Nanobody design against a Rathayibacter glyoxalase

The target is a glyoxalase from Rathayibacter: MPDPVVHVEITGRRPDLLRAFYSAMFGWSAEPGAPVSPAVSQSDAYAFNSPGSAAGAVPVGLGGGEEFVSAVVFYVGVEDVAERLARAVELGATIVVQPSVRPDGAVVIAQFADPQGNVVGLAGRA

The starting nanobody, numbered sequentially like the target: DVQLVESGGGLVQPGGSLRLSCAASGRTFSLLTMGWFRQAPGKEREFVVAINKLGRTYDAVSLEGRFTISRDNAKNTVYLQINSLRPEDTAVYYCASSNRPANRRPTRESQYDYWGQGTLVTVSS

Folding the sequences together gives this model.
């Protein structure tokens, strides 16, 4: 019944270099152009890496752009992103990224900082 | 709207230190990114340092860490501590605020919506 971590996102100022680094380290795809919310990455800079059938593996997104901070954020899958974000605020969180729909219309994401400043993402169906 | 008032400028000796204050009025100070910029005579205004609503700080690399920003949300005030002052630090220092989300790097003048009138710092040479 716990809500699952459904993906991880790594961002930085030079997403081209970031993609190259992780491709060299772990063999992850360096191909940009995956769908991404403009709230978290330049639209043409994002690489999305689905794991194979490995149990417990989660997909990883690599993106960002010059105006984006360096960050590693995991996303928790929830039924209603806006409602859960409001709940996080009631519990003392600060909103970092408001609910934002990915261009393919399938996913909504948001981010909050918990009361100790750790940034965590929420993801759900649009 | 946010109104910003800088204070604490003045004449200082090289090698000295100075603390500038920026008092903010308006709603939601704790939700804003606050920054300091400066403009030396005959030069364009340049980024110095910023602090976002999460308390993370960003500074211009060329300033070698001599500029430290802090915020006091209870007093709606942001501070700039300037250490090891040099004659080239002579400038008008501006406080500014931004509504940009905390996942953005707040280092560009165009990201800031409200600006103070500035306070002059003169470092004798």
């Amino acid at each position: 019944m716990p809500d699952p971590v459904v993906h991880v996102e790594i961002t930085g100022r030079r997403p081209d270099l970031l993609r190259a680094f992780y491709s060299a380290m772990f063999g992850w795809s360096a191909e940009p152009g995956a769908p991404v919310s403009p709230a978290v990455s330049q639209s043409d800079a994002y690489a999305f890496n689905s794991p194979g059938s490995a149990a417990g593996a989660v997909p990883v997104g690599l993106g960002g752009g010059e105006e984006f901070v360096s960050a590693v954020v995991f996303y928790v899958g929830v039924e209603d992103v806006a409602e859960r974000l409001a709940r996080a605020v009631e519990l003392g969180a600060t909103i970092v990224v408001q609910p934002s729909v990915r261009p393919d219309g399938a996913v909504v994401i948001a981010q909050f900082a918990d009361p100790q400043g750790n940034v965590v993402g929420l993801a759900g169906r649009a | 709207d946010v109104q910003l008032v800088e204070s604490g400028g003045g004449l200082v000796q090289p090698g000295g230190s100075l603390r500038l204050s920026c008092a903010a009025s308006g709603r939601t100070f704790s939700l804003l990114t606050m920054g300091w910029f400066r403009q030396a005579p005959g030069k364009e205004r340049e980024f110095v340092v910023a602090i976002n609503k999460l308390g993370r700080t960003y500074d211009a690399v060329s300033l070698e860490g001599r500029f430290t920003i802090s915020r006091d949300n209870a007093k709606n005030t942001v501070y700039l501590q300037i250490n090891s002052l040099r004659p080239e630090d002579t400038a008008v220092y501006y406080c500014a605020s931004s509504n940009r989300p905390a996942n953005r790097r707040p280092t560009r003048e165009s990201q800031y919506d409200y600006w103070g009138q500035g306070t002059l710092v003169t470092v004798s040479s």

All structures and binding effects here are inferred by computation, not observed in experiments.

1. What does the binder change L54I predict for target engagement? Probably no change. In the binder's CDR2 loop, L54 rests against T94 and A113 on the target's strands. Isoleucine, equally large and nonpolar but branched nearer the backbone, keeps those contacts and also reaches V96. The added contact brings no clear benefit, so the starting design remains the baseline.

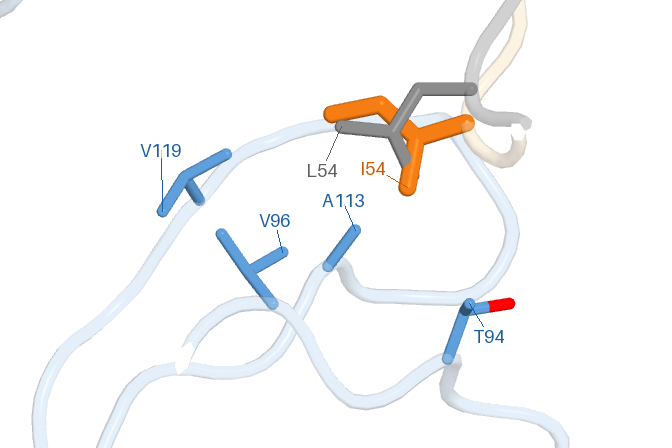
L54I beside target T94, V96, A113 and V119, with the old side chain in gray, the new one in orange and target residues in blue. These views use one predicted model apiece and draw its polar contacts as dashes; the text counts only contacts that most of the models share.

2. How do L54I, R100I and R108K together alter binding? They are predicted to boost it. I54 again reaches the target's V96, while CDR3 positions 100 and 108 give up their salt bridges to target E67. The binder's R104 now pairs with E67, which may compensate. Since L54I alone was neutral, the CDR3 changes probably contribute, but their effects cannot be separated. All three enter the baseline.

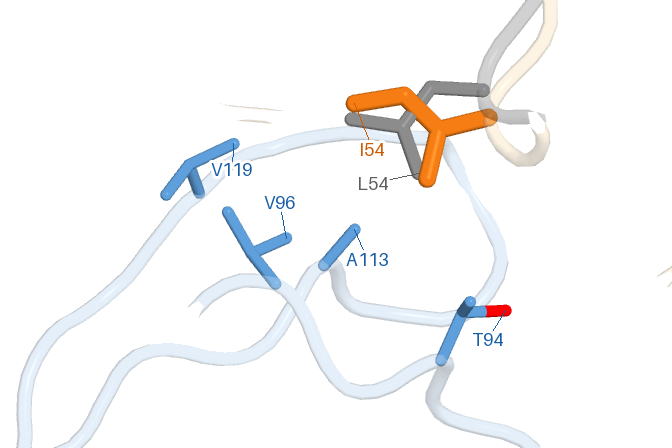
L54I with target T94, V96, A113 and V119.

3. What is the effect of R104H on binding? Negative, by prediction. In the baseline, this CDR3 arginine hydrogen-bonds to the backbone of target P38, forms a salt bridge with E67 and lies against E67 and F68. Histidine keeps the packing but loses the polar links, probably because it is shorter and mostly uncharged. R104 stays.

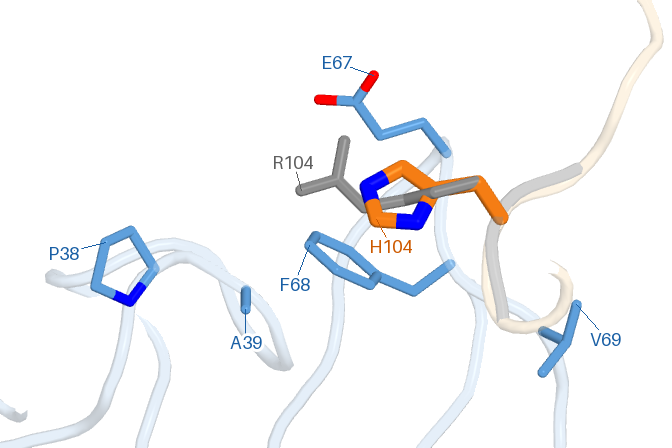
R104H with target P38, A39, E67, F68 and V69.

4. How should A102T, N103K and R104N affect engagement? It is probably far weaker, and the variant cannot be placed reliably on the target. In the baseline, A102 touches target V96, while N103 lies against V97 and hydrogen-bonds to the backbones of A39 and V69. Altering both while removing R104's charge may unseat CDR3, though no single change can be blamed. None is kept.

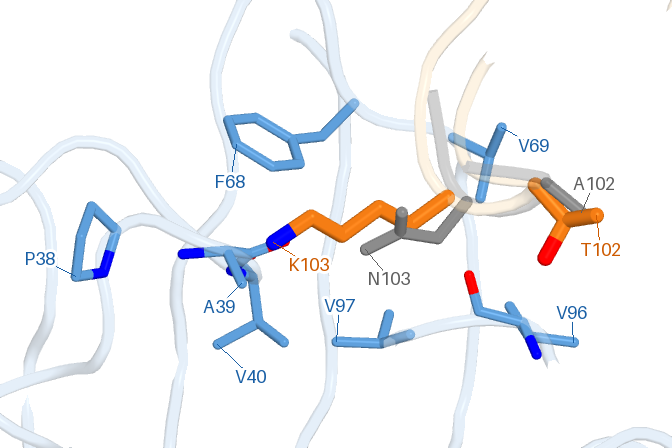
N103K and A102T, overlaid on the earlier design's pose, near target A39, V69, V96 and V97.

5. What do P101Y, A102Y and R104E do to binding? They are expected to erode it severely, leaving no dependable model of the complex. The binder's P101 only grazes target V96, and A102 sits against it. Tyrosines could crowd that spot, and glutamate at 104 would face target E67 with a like charge. Either could explain the result, and the baseline stands.

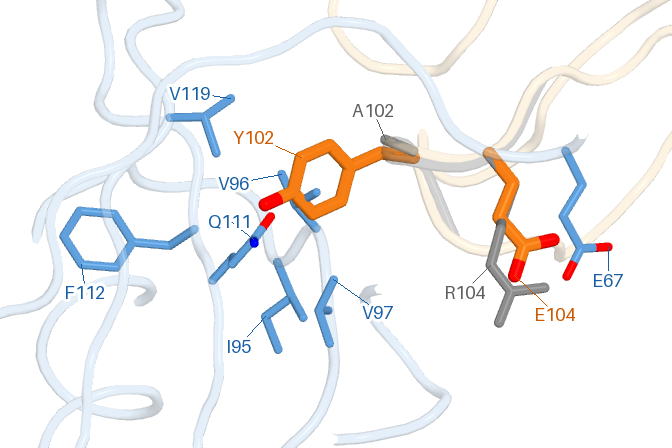
A102Y and R104E, overlaid on the earlier design's pose, near target E67, V96 and V97.

6. What is the predicted effect of A102F, N103I and R105Q? Strongly negative, with the binder's placement uncertain. The baseline's R105 lies along target R13, E67, F68 and V69, and its backbone bonds to that of E67. Glutamine offers less reach, isoleucine lacks N103's hydrogen-bonding side chain, and phenylalanine adds bulk beside target V96. Any of these might matter, and all are dropped.

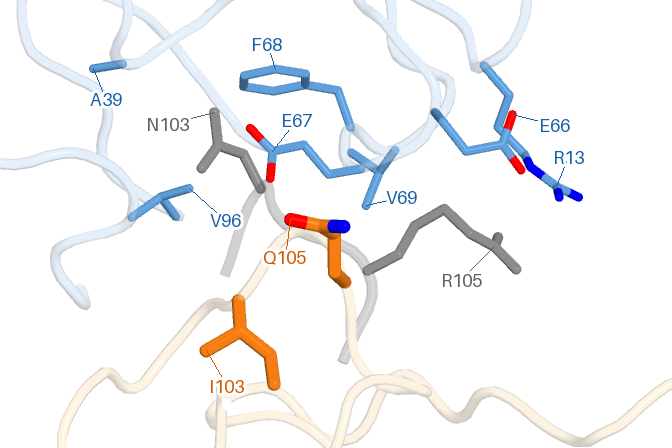
R105Q and N103I, overlaid on the earlier design's pose, near target R13, A39, E67, F68 and V69.

7. What follows for engagement from R105P? Probably weaker engagement. Proline still touches target E67, F68 and V69, but loses the contact with R13 and the backbone hydrogen bond to E67. It has no backbone NH to donate, which may explain the missing bond. Removing the like-charge pairing with R13 apparently does not make up for these losses, so R105 remains.

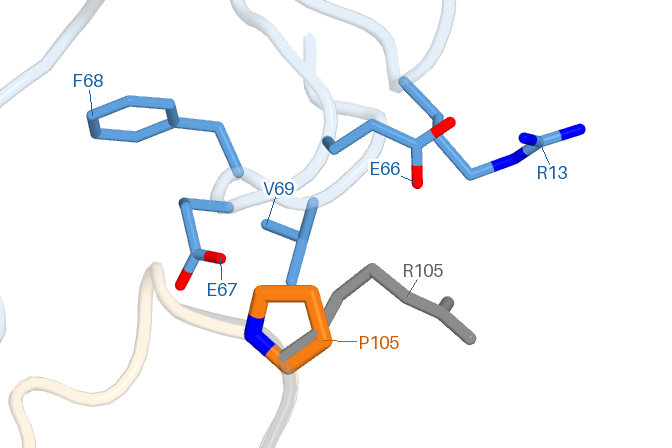
R105P with target R13, E66, E67, F68 and V69.

8. How does I54V change binding? It erodes predicted binding. Valine, one carbon smaller, keeps target T94 and A113 but no longer reaches V96. Leucine also misses V96 without penalty, so the likelier cause is that valine fills less of this largely nonpolar patch. The baseline keeps I54.

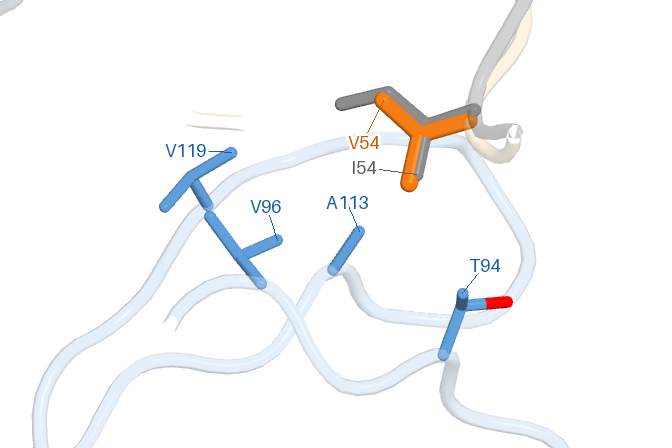
I54V with target T94, V96, A113 and V119.

9. What effect is expected from I54F? Negative. Phenylalanine touches target T94, V96 and A113, just as isoleucine does, but the binder's A102 loses its own contact with V96. CDR2 and CDR3 meet over this valine, so a large ring on one loop may displace the other. The change is discarded.

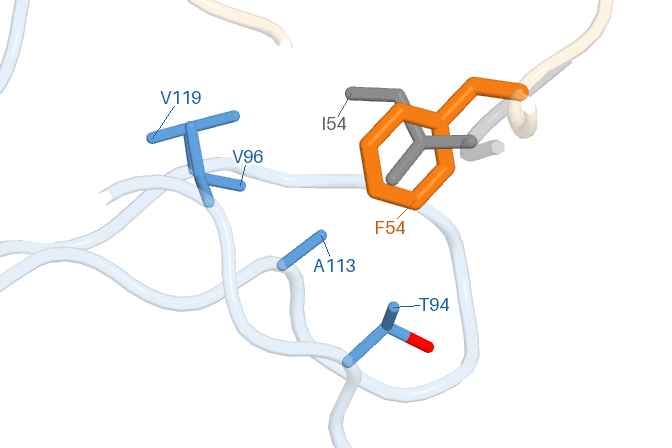
I54F with target T94, V96, A113 and V119.

10. What do R56Q, Y58R and R104D imply for engagement? Probably much weaker engagement, with no trustworthy binding arrangement. In the baseline's CDR2, R56 hydrogen-bonds to the backbone of target G117 and Y58 leans on V69. The changes shorten the former, set a charge beside that nonpolar valine, and put an acid near target E67. Their separate costs are unknown, and none carries forward.

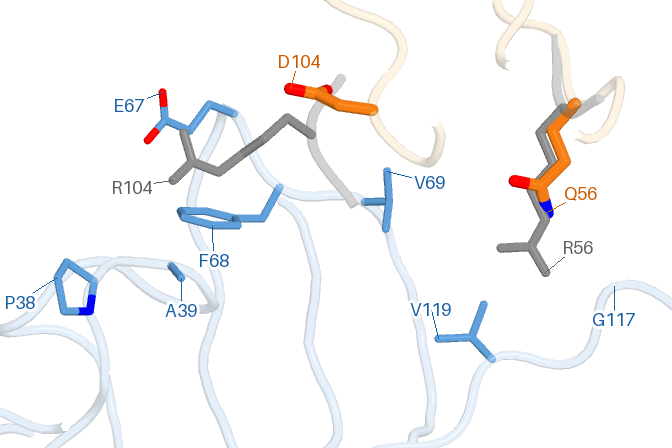
R104D and R56Q, overlaid on the earlier design's pose, near target P38, E67, F68 and G117.

11. How does I54T alter binding? It weakens it in the model. Threonine is branched like isoleucine but smaller and polar. It loses target T94 and V96 and retains only A113. As with valine, too little nonpolar bulk is a plausible cause, and I54 is retained.

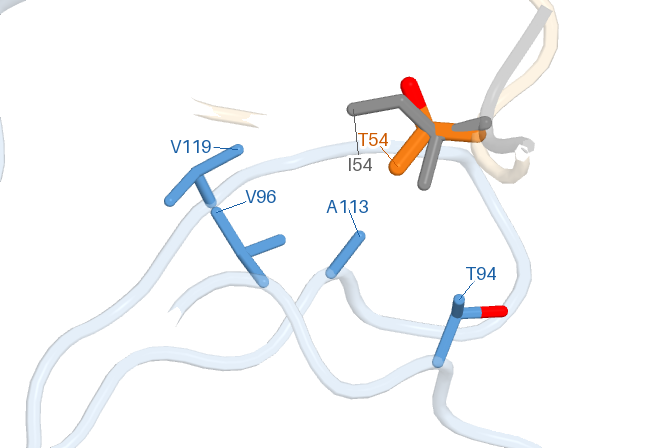
I54T with target T94, V96, A113 and V119.

12. What is the effect of Y58F on binding? Positive, as computed. Both rings rest against target V69, and only the hydroxyl is removed. A wholly nonpolar ring may suit the valine better, though the unchanged contact does not itself explain the gain. F58 joins the baseline, in which R56 now touches target V69 and hydrogen-bonds to the backbone of S70.

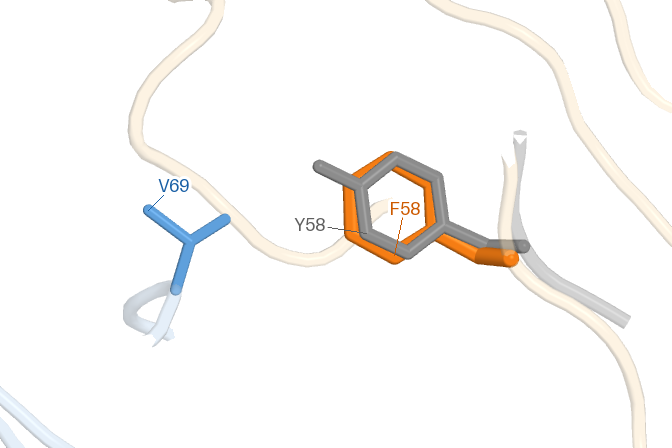
Y58F with target V69.

13. What consequence do F58L, A102V and K108R have for engagement? Probably far weaker engagement. L58 loses touch with target V69. V102 still meets V96, but the binder's I54 no longer does, perhaps because of crowding. R108 regains its salt bridge to target E67, and R56 bonds to the backbone of G117 again. These gains do not offset the losses, whose source is not isolated, so the baseline holds.

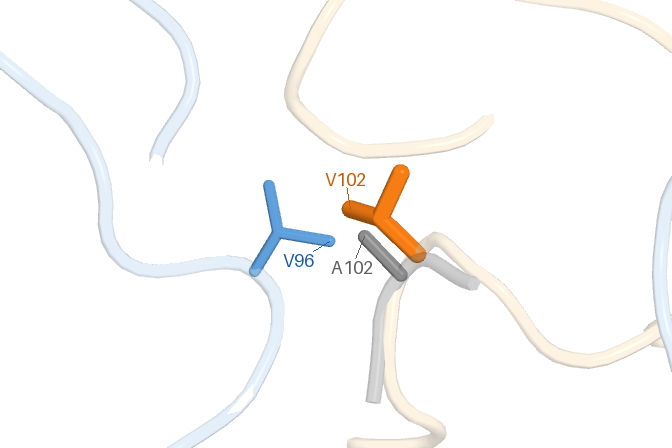
A102V with target V96.

14. How does K108N change binding? It leaves predicted binding about as it is. The binder's K108 only brushes target E67, and asparagine makes no lasting contact. With R104 already paired to E67, a positive charge here seems dispensable. Nothing is gained, so K108 stays.

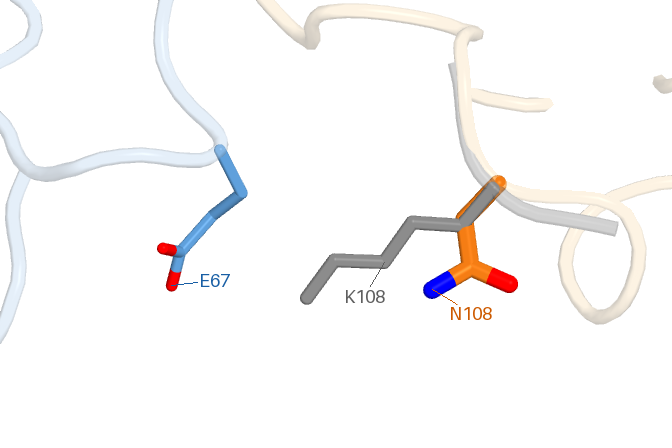
K108N with target E67.

15. What is the computed effect of S98G, T107V and E109L? Neutral. None of these CDR3 positions touches the target consistently, before or after. That probably explains why trading polar side chains for glycine and nonpolar ones matters so little. The baseline is unchanged.

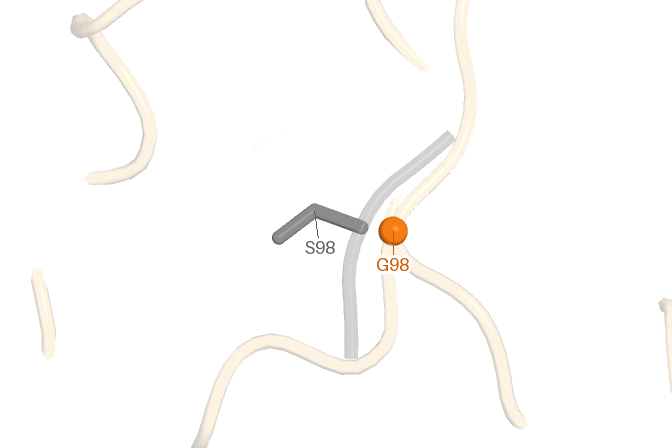
S98G, with no target residue near enough to be drawn.

16. What can be expected for engagement from R56G, N103F and K108D? Probably much weaker engagement, and the complex cannot be modelled with confidence. Glycine removes the side chain that meets target V69 and S70, phenylalanine puts a bulky ring where N103 bonds to the backbone of A39, and aspartate brings negative charge near E67. The damage cannot be apportioned, and all three are set aside.

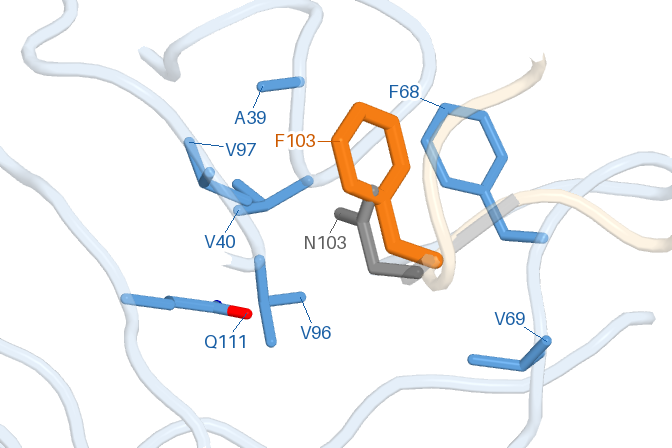
N103F, overlaid on the earlier design's pose, near target A39, V69, V96 and V97.

17. What does P101I do to binding? It is predicted to erode it. Proline just skims target V96, and isoleucine makes only glancing contact with A39, V96 and V97. Meanwhile the binder's R104 gains a hydrogen bond to the backbone of A39 and packs against E67, but loses its salt bridge to that glutamate. Proline's rigidity may help aim R104, and P101 is kept.

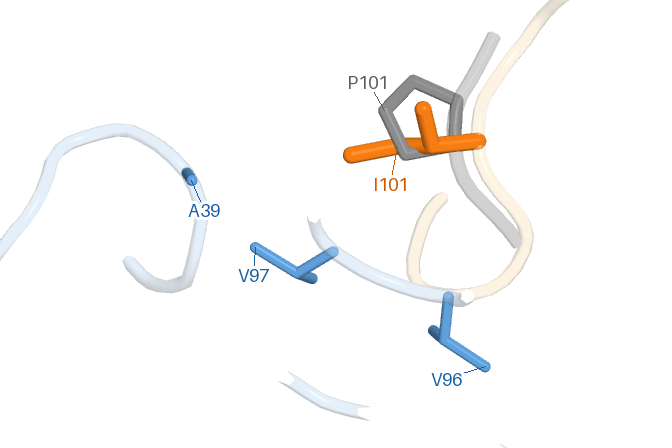
P101I with target A39, V96 and V97.

18. What is the effect of I54L on binding? Neutral, in the prediction. Leucine keeps target T94 and A113 and gives up V96, mirroring trial 1. Side-chain size and nonpolar character therefore seem to matter more here than the V96 contact itself. The baseline retains I54.

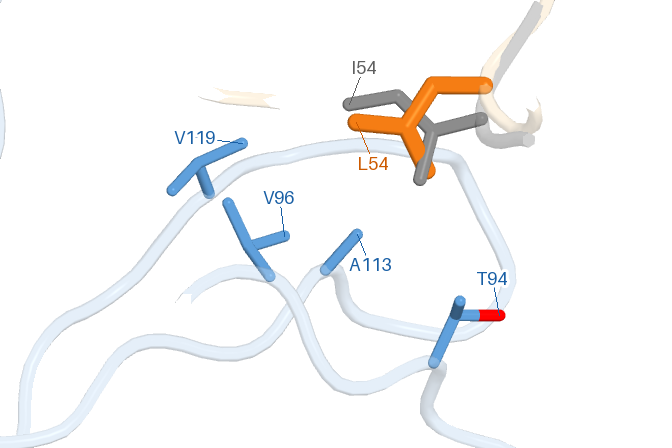
I54L with target T94, V96, A113 and V119.

The best design is the one from trial 12, carrying L54I, Y58F, R100I and R108K. It is predicted to bind far better than the starting nanobody, with moderate confidence in the modelled interface.

Its sequence is: DVQLVESGGGLVQPGGSLRLSCAASGRTFSLLTMGWFRQAPGKEREFVVAINKIGRTFDAVSLEGRFTISRDNAKNTVYLQINSLRPEDTAVYYCASSNIPANRRPTKESQYDYWGQGTLVTVSS

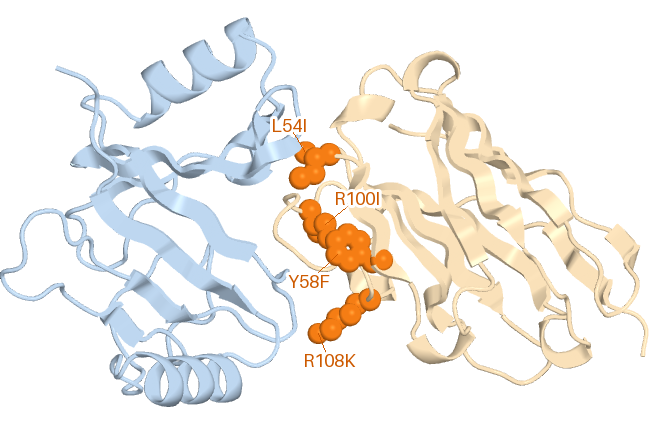
The whole final complex, with the target in pale blue, the binder in pale orange and side chains that differ from the start as orange spheres.

On the target's strands, the predictions favor a medium-sized aliphatic residue, isoleucine or leucine, at binder position 54 against T94 and A113. Smaller, polar or aromatic replacements fare worse. Beside it, the binder's K53, never varied, touches target T94 and bonds to the backbone of I95. At target V69, the predictions prefer phenylalanine to tyrosine at binder position 58, with R56 alongside.

In CDR3, they favor keeping P101 through R105: a rigid proline, a small alanine against target V96, an asparagine bonding to the target's backbone, and arginines along the E67 to V69 loop. Support for A102 and N103, as for R56, comes only from their contacts and from combined changes. R104 supplies the salt bridge to E67, while binder positions 100 and 108 do not appear to need one, and 98, 107 and 109 seem tolerant. The predictions argue against proline at 105 and, less directly, against extra bulk near target V96 or acidic side chains facing E67.